# Interface chemistry of a nanobody designed against an actinomycete protein

The target was a GB1/RHD3-type G domain-containing protein from Actinomycetes, possibly represented here by a single domain. Its site comprised helices and adjoining loops, with a small hydrophobic patch amid charged side chains.

Target sequence: MKPRLTFEEHVEMGRALASVRDELLRRNVQLANAYPQSGPPAVPAKKLDQAMRAVEAARTELENALYREHPDTAETTVYYPHSEDRVRF

Starting nanobody (VHH): QVQLVESGGGLVQPGGSLRLSCAASGFTVSRYDMGWFRQDPGKEREFVAALFEPDDLKAYADSVKGRFTISRDNAKNTLYLQMNNPKPEDTAVYYCARLGPGSYGLGDLRGLYWGQGTQVTVSS

Computed backbone of the complex, before any changes:
């Protein structure tokens, strides 16, 4: 049977994925400001939005796993950390 | 309890200006992604502007870019929409929202909490 993540590994994963979401958002906004918001020129920004949805879905499922695996220490700031615990790439 | 209350709507003439306010309680506005939307009767709600928590990034629908400005006042915990040079097609009920996870893209933003709306009517 495979080990699950430790609590500390969940914390690191949460910070990493939240930071990835922030970066995808920055680039998505950059594209939305630089290109029309409909038609073929809007497709790259729409693809980044799809990527953000997938990252958010993974974070939701990982948060559910955190509460199942580490119920005594789990808290919402693990996968939804405050800005000071997120990094800019 | 999360609550959003819009105000500042009314009748405005083309070329004038109007500022909408969204007073928030139960959460700190600067810690969440926030947006303005609008809706005509019988139509789906339309994205207008967003202010995202990372870097205070701002996005606007193409139809309002250059005319509308989203901002916030952290001391008052209030989100604003400054409407300059409004046009008759801007007539709608305007809603403030706190956006949820996966919210980005002008047709794909998802509000988790909504205000009651404020009517803006631009005379023709």
């Amino acid at each position: 049977m495979k080990p699950r993540l430790t609590f500390e590994e969940h914390v690191e994963m949460g910070r990493a994925l939240a930071s990835v979401r922030d970066e995808l958002l920055r680039r998505n906004v950059q594209l939305a400001n630089a290109y029309p918001q409909s038609g073929p020129p809007a497709v790259p920004a729409k693809k980044l939005d799809q990527a953000m949805r997938a990252v958010e879905a993974a974070r939701t499922e990982l948060e559910n796993a955190l509460y199942r695996e580490h119920p005594d220490t789990a808290e919402t700031t693990v996968y939804y950390p405050h800005s000071e615990d997120r990094v800019r790439f | 309890q999360v609550q959003l209350v819009e105000s500042g709507g009314g009748l405005v003439q083309p070329g004038g200006s109007l500022r909408l306010s969204c007073a928030a309680s139960g959460f700190t506005v600067s810690r969440y992604d926030m947006g303005w939307f609008r809706q005509d009767p019988g139509k789906e709600r339309e994205f207008v502007a967003a202010l995202f928590e990372p870097d205070d990034l701002k996005a606007y629908a193409d139809s309002v870019k250059g005319r509308f400005t989203i901002s916030r006042d952290n001391a008052k915990n209030t989100l604003y929409l400054q409407m300059n040079n409004p046009k008759p097609e801007d007539t709608a009920v305007y809603y403030c929202a706190r956006l949820g996870p996966g919210s980005y893209g002008l047709g794909d933003l998802r509000g988790l909490y909504w205000g009651q709306g404020t009517q803006v009517t631009v005379s023709s």

Numbering is sequential along each chain. Initially, binder CDR2 residues F52, P54 and L57 covered the patch around target L25 and V29. Binder D33, E53, D55 and D108 paired with target arginines, while framework Y60 and D62 hydrogen-bonded to target Q37.

Each round edited the best design so far, termed the template. All structures and outcomes were computed predictions, not measurements.

## 1. L57R/D108L

With the template as the baseline, L57R/D108L sharply lowered predicted affinity and was discarded. Binder L57 had rested against target L25 and R26, and D108 had formed a salt bridge with target R53. No reliable pose emerged, but adding positive charge and removing negative charge plausibly suited these arginines poorly.

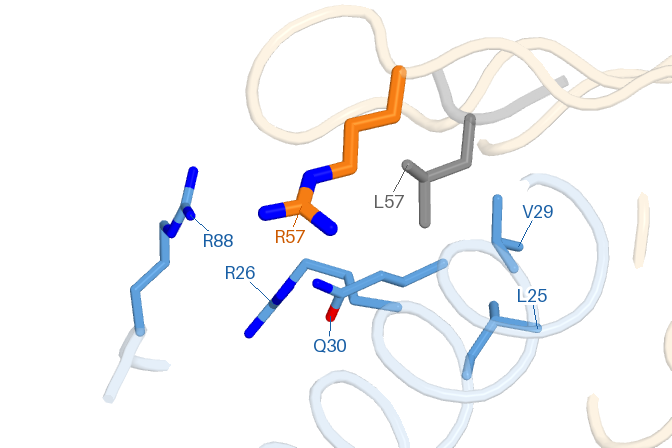
L57R near target L25, R26 and V29, with the old side chain gray, the new one orange and target residues blue. Dashes in these pictures mark polar contacts in a single prediction; some don't hold up in repeat predictions, and the text doesn't count them.

## 2. R31T/R110D

Variant R31T/R110D was predicted to be roughly affinity-preserving, and the template stood. The threonine lost R31's hydrogen bond and packing with target H82, while binder position 110 made no persistent contact either way. The H82 interaction therefore appeared dispensable.

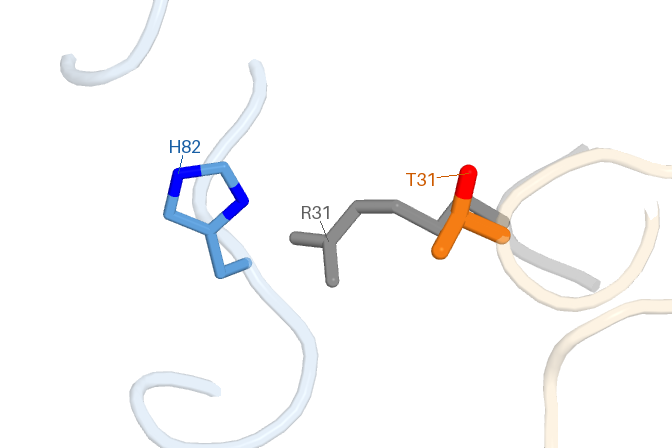
R31T beside target H82.

## 3. F52Q/Y104K

Modelling suggested that F52Q/Y104K severely hindered recognition, and the pair was dropped. Binder F52 had covered target L25 and V29, and Y104 had lain against target M52. The variant could not be placed reliably. Glutamine may have covered the hydrophobic patch poorly, although its effect was not isolated.

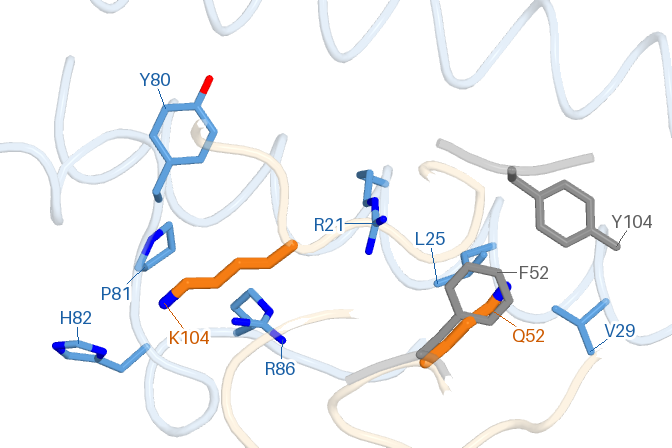
F52Q/Y104K overlaid on the earlier pose, with target L25, V29 and Y80.

## 4. G100P/P101R/S103N/L106F

If tested, G100P/P101R/S103N/L106F would be expected to outperform the template, which it replaced. Binder R101 reached target Y80, whereas the proline had lacked a partner. Binder N103, like the serine, only grazed target R21, and P100 and F106 made no lasting contact. The long arginine lying against an aromatic ring may have helped, as may altered loop shape.

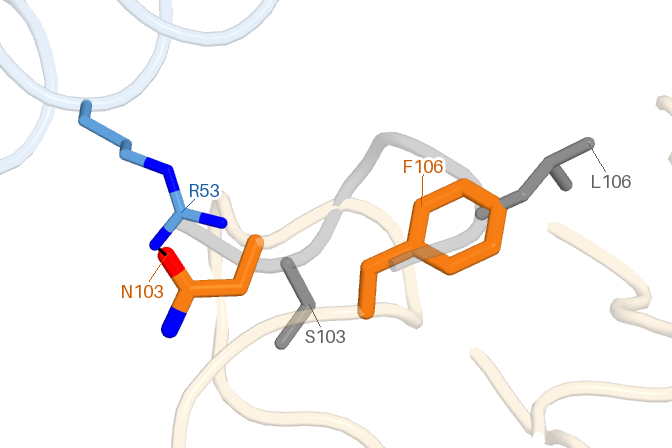
L106F and S103N with target R53, the old binder overlaid on the new pose.

## 5. R31Y/P54D/D55W/Y104F

Relative to the template, R31Y/P54D/D55W/Y104F greatly lowered predicted affinity and was rejected. Binder P54 had contacted target D22 and L25, and D55 had bridged target R26 and R88; the other edited residues had met target H82 and M52. No dependable pose remained, perhaps because the edits put an acid beside D22 and removed salt bridges.

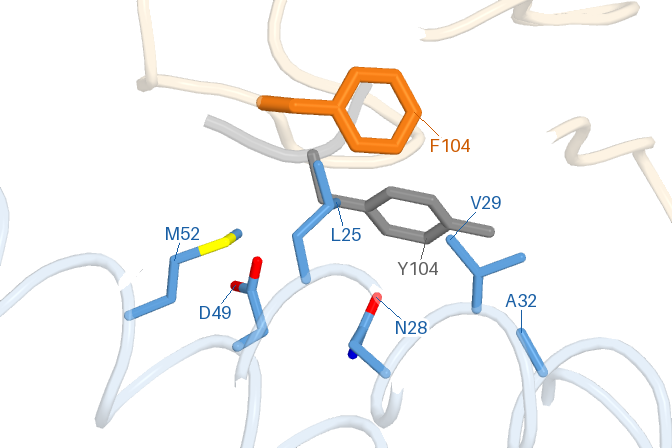
Y104F with target N28, D49 and M52.

## 6. L99G/G102A

Variant L99G/G102A was predicted to be affinity-enhancing and became the template. Binder position 99 remained without a stable partner, and position 102 exchanged a glancing contact with target E56 for one with Y80. The pose shifted, however, and binder N103 gained hydrogen bonds to target D22 and R59. These may have outweighed binder R31 losing its bond to target H82 and binder E53 approaching the like-charged D22. The benefit thus seemed indirect, arising from loop placement.

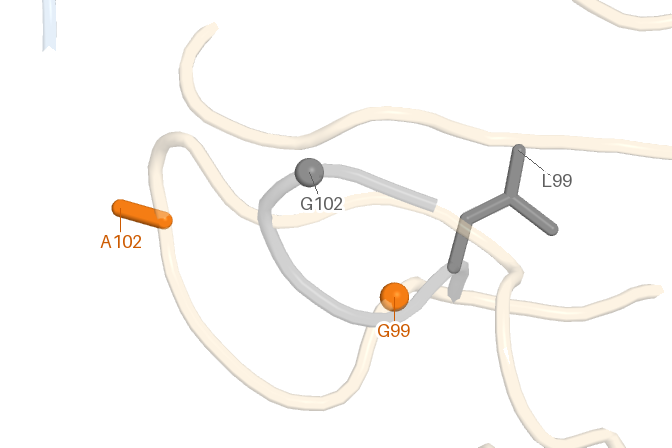
L99G/G102A, the old binder overlaid on the new pose, with no target residue near enough to draw.

## 7. L57F/R101G/N103G/G107V

Modelling suggested that L57F/R101G/N103G/G107V strongly impaired recognition, so the template stayed. Binder R101 had formed a salt bridge with target E63, and N103 had bonded to target D22 and R59. Binder L57 had met target R26, while G107 skimmed target R53. No convincing pose was found; the glycines removed interacting side chains and probably loosened CDR3.

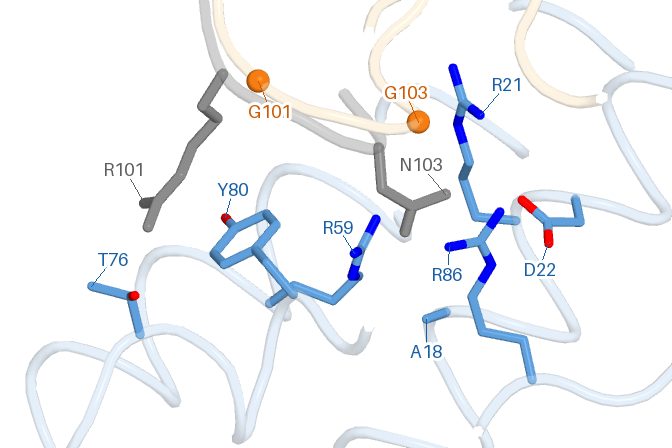
R101G and N103G overlaid on the earlier pose, with target D22, R59 and Y80.

## 8. Y104K/F106L

Y104K/F106L was expected to come out ahead of the template and was adopted. Binder K104 preserved the tyrosine's packing against target E56 and Y80, and its positive charge may have suited the glutamate, although no salt bridge appeared. Backbone hydrogen bonds from binder positions 105 and 106 to target E56 and R53 disappeared, but so did the unfavorable proximity of binder E53 to target D22. Neither edit could be credited alone.

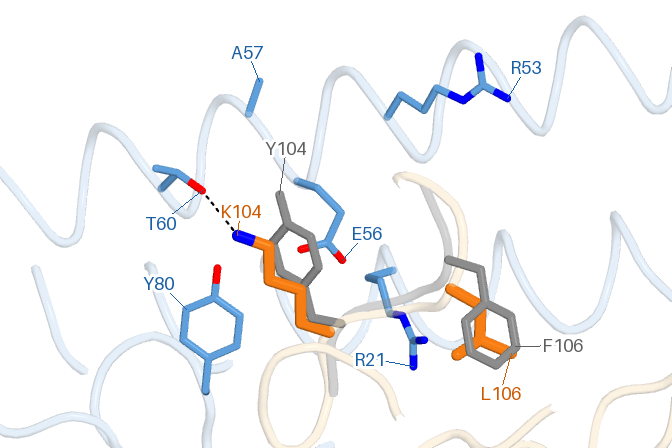
Y104K/F106L with target R53, E56 and Y80.

## 9. R101P/A102G/N103S/K104Y

Against the template, R101P/A102G/N103S/K104Y markedly reduced predicted affinity and was discarded. Binder P101 lost the contacts with target E63 and Y80. The loop found other partners, with S103 meeting target D49 and Y104 meeting target A32 and Q37. These apparently compensated poorly for the former polar network.

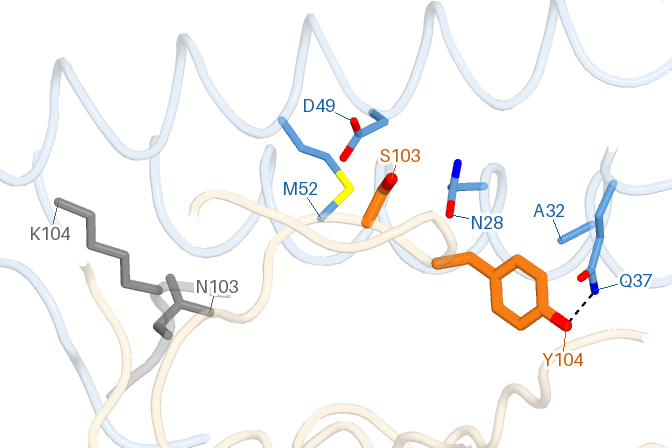
N103S and K104Y with target A32, Q37 and D49, the old binder overlaid on the new pose.

## 10. E53Q/D55Y

Variant E53Q/D55Y was computed to be strongly affinity-lowering and was not retained. Binder E53 had paired with target R86, and D55 with target R26 and R88. Instead, Q53 made a backbone hydrogen bond to target R21 and Y55 leaned on target D22, while binder N103 lost bonds to target D22 and R59. Neutral contacts seemed poor substitutes for salt bridges.

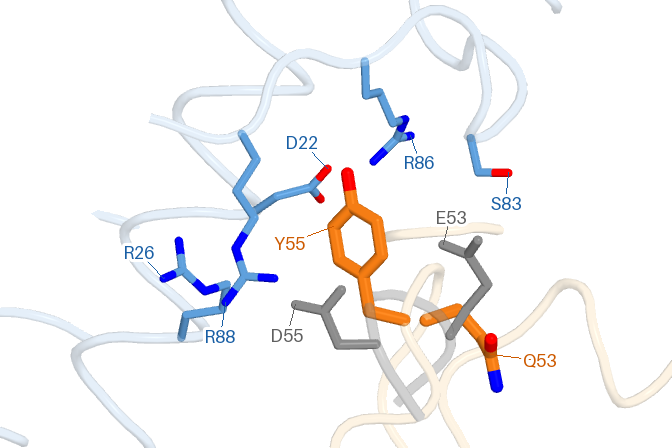
E53Q/D55Y with target D22, R26, R86 and R88.

## 11. E53Q/D55T

Modelling indicated that E53Q/D55T severely hindered recognition, leaving the template unchanged. The acids facing target R26, R86 and R88 were again removed, and no trustworthy pose resulted. Because threonine is small, lost charge explained this round and the preceding one better than tyrosine's bulk did.

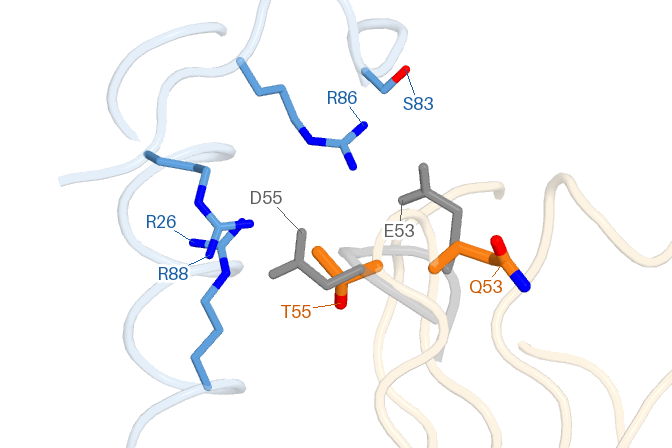
E53Q/D55T overlaid on the earlier pose, with target R26, R86 and R88.

## 12. N103D/G105D

If tested, N103D/G105D would be expected to fall far behind the template, which was kept. Binder N103 had bonded to target D22 and R59, and G105 had brushed target R21; neither aspartate held a contact. Aspartate resembles asparagine in shape but lacks its hydrogen-bond donor and may have been repelled by D22.

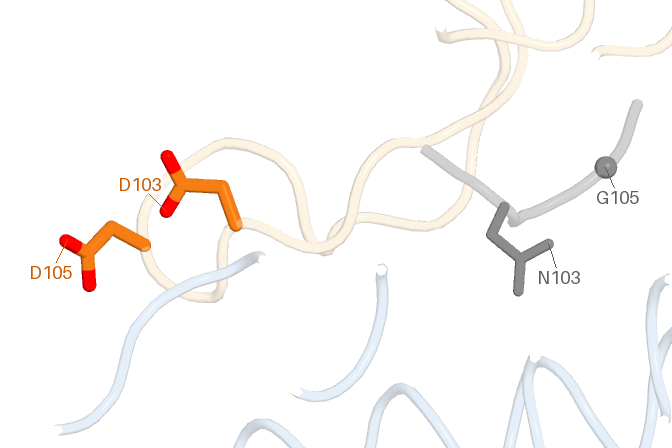
N103D/G105D, the old binder overlaid on the new pose, with no target residue within drawing range.

## 13. L57T/K58E

Compared with the template, L57T/K58E greatly lowered predicted affinity and was set aside. Binder position 57 exchanged target L25 and R26 for V29, while E58 only grazed target V29 and N33. Binder N103 also lost its bond to target D22. Threonine was possibly too short and polar to replace leucine, though the neighboring charge reversal may have contributed.

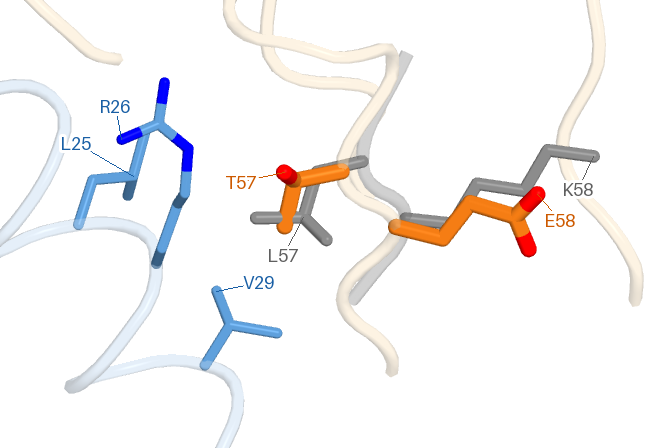
L57T/K58E with target L25, R26 and V29.

## 14. D55Y/N103D

Variant D55Y/N103D was predicted to be severely affinity-lowering and was rejected. Binder D103 gained salt bridges with target R59 and R86 but lay near the target acids D22 and E56. Binder positions 53 and 55 meanwhile lost their salt bridges. The new ion pairs apparently could not offset these losses and the repulsion.

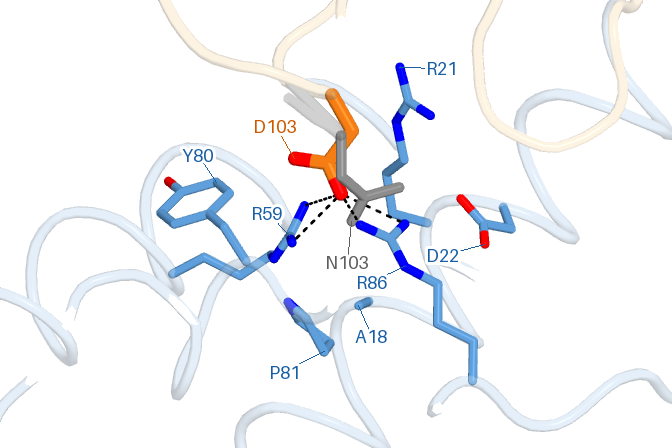
N103D with target D22, R59 and R86.

## 15. R101F/G107E

Modelling suggested that R101F/G107E greatly weakened recognition, and neither edit was kept. Binder R101 had engaged target E63 and Y80, and G107 had lightly touched target R53. The variant's placement was uncertain. Phenylalanine could not supply the salt bridge, and replacing glycine may have strained the loop.

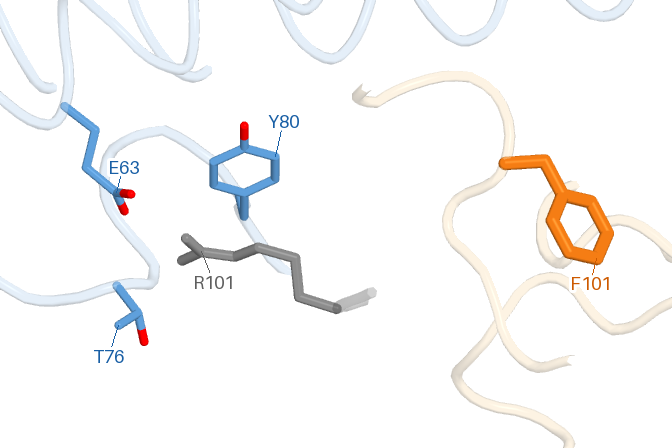
R101F overlaid on the earlier pose, with target E63, T76 and Y80.

## 16. F52H/R101K/A102F/N103F

F52H/R101K/A102F/N103F was expected to trail the template by a wide margin and was dropped. No credible pose was obtained. Lysine conserved the charge facing target E63, but histidine brought polarity to target L25 and V29. The phenylalanines may also have crowded CDR3, and F103 could not reproduce asparagine's side-chain hydrogen bonds.

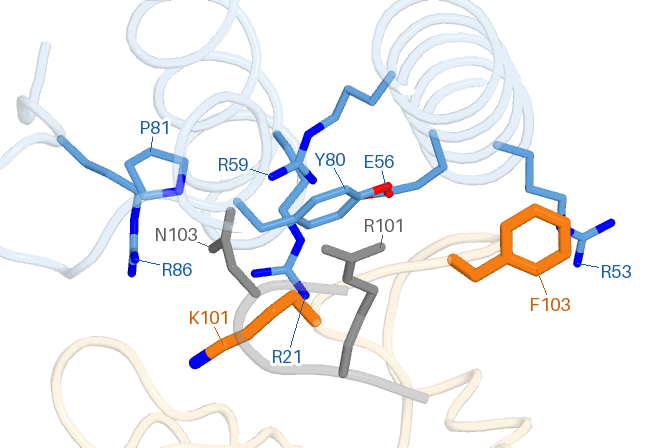
R101K and N103F overlaid on the earlier pose, with target R59, Y80 and R86.

## 17. E53Q/L57Y

With the template as the baseline, E53Q/L57Y sharply lowered predicted affinity and was discarded. Glutamine removed the charge paired with target R86, and tyrosine may have fitted poorly where leucine had met target L25 and R26. No reliable pose was available to support either explanation.

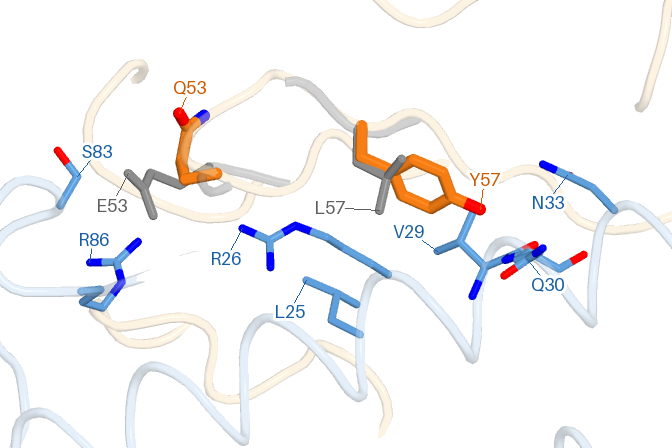
E53Q/L57Y overlaid on the earlier pose, with target L25, R26 and R86.

## What the predictions favor

The best design came from round 8 and was predicted to bind far better than the start. It carried L99G/G100P/P101R/G102A/S103N/Y104K, all in CDR3, position 106 having returned to leucine.

Final sequence: QVQLVESGGGLVQPGGSLRLSCAASGFTVSRYDMGWFRQDPGKEREFVAALFEPDDLKAYADSVKGRFTISRDNAKNTLYLQMNNPKPEDTAVYYCARGPRANKGLGDLRGLYWGQGTQVTVSS

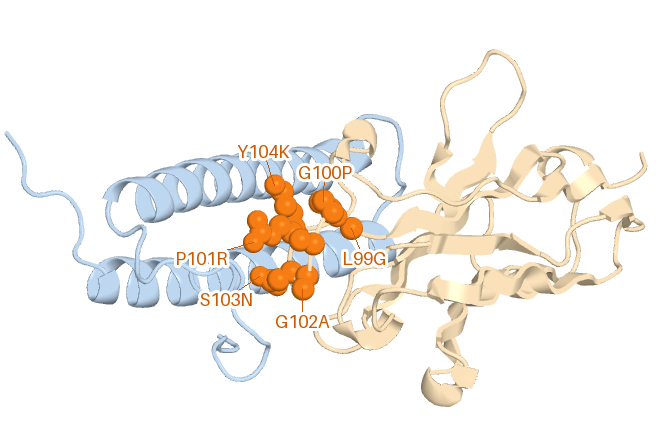
The final complex, with the target pale blue, the binder pale orange and side chains differing from the start as orange spheres.

Because edits came in groups, preferences at single positions remain inferences. In CDR2, the predictions favored hydrophobic F52, P54 and L57 over the target's L25 and V29 patch, with acidic E53 and D55 facing target R86, R26 and R88. In CDR3, they favored cationic R101 at target E63 and Y80, the neutral amide of N103 between target D22 and R59, and K104 along target E56 and Y80, supported by small residues at binder positions 99 and 102. Binder D33, Y60, D62 and K65 added polar contacts with target R21, Q37 and A32 but were never varied.

The predictions argued against neutralizing the CDR2 acids, making its hydrophobic residues polar or bulkier, stripping the side chains from R101 and N103, or introducing acids at binder positions 103, 105 and 107.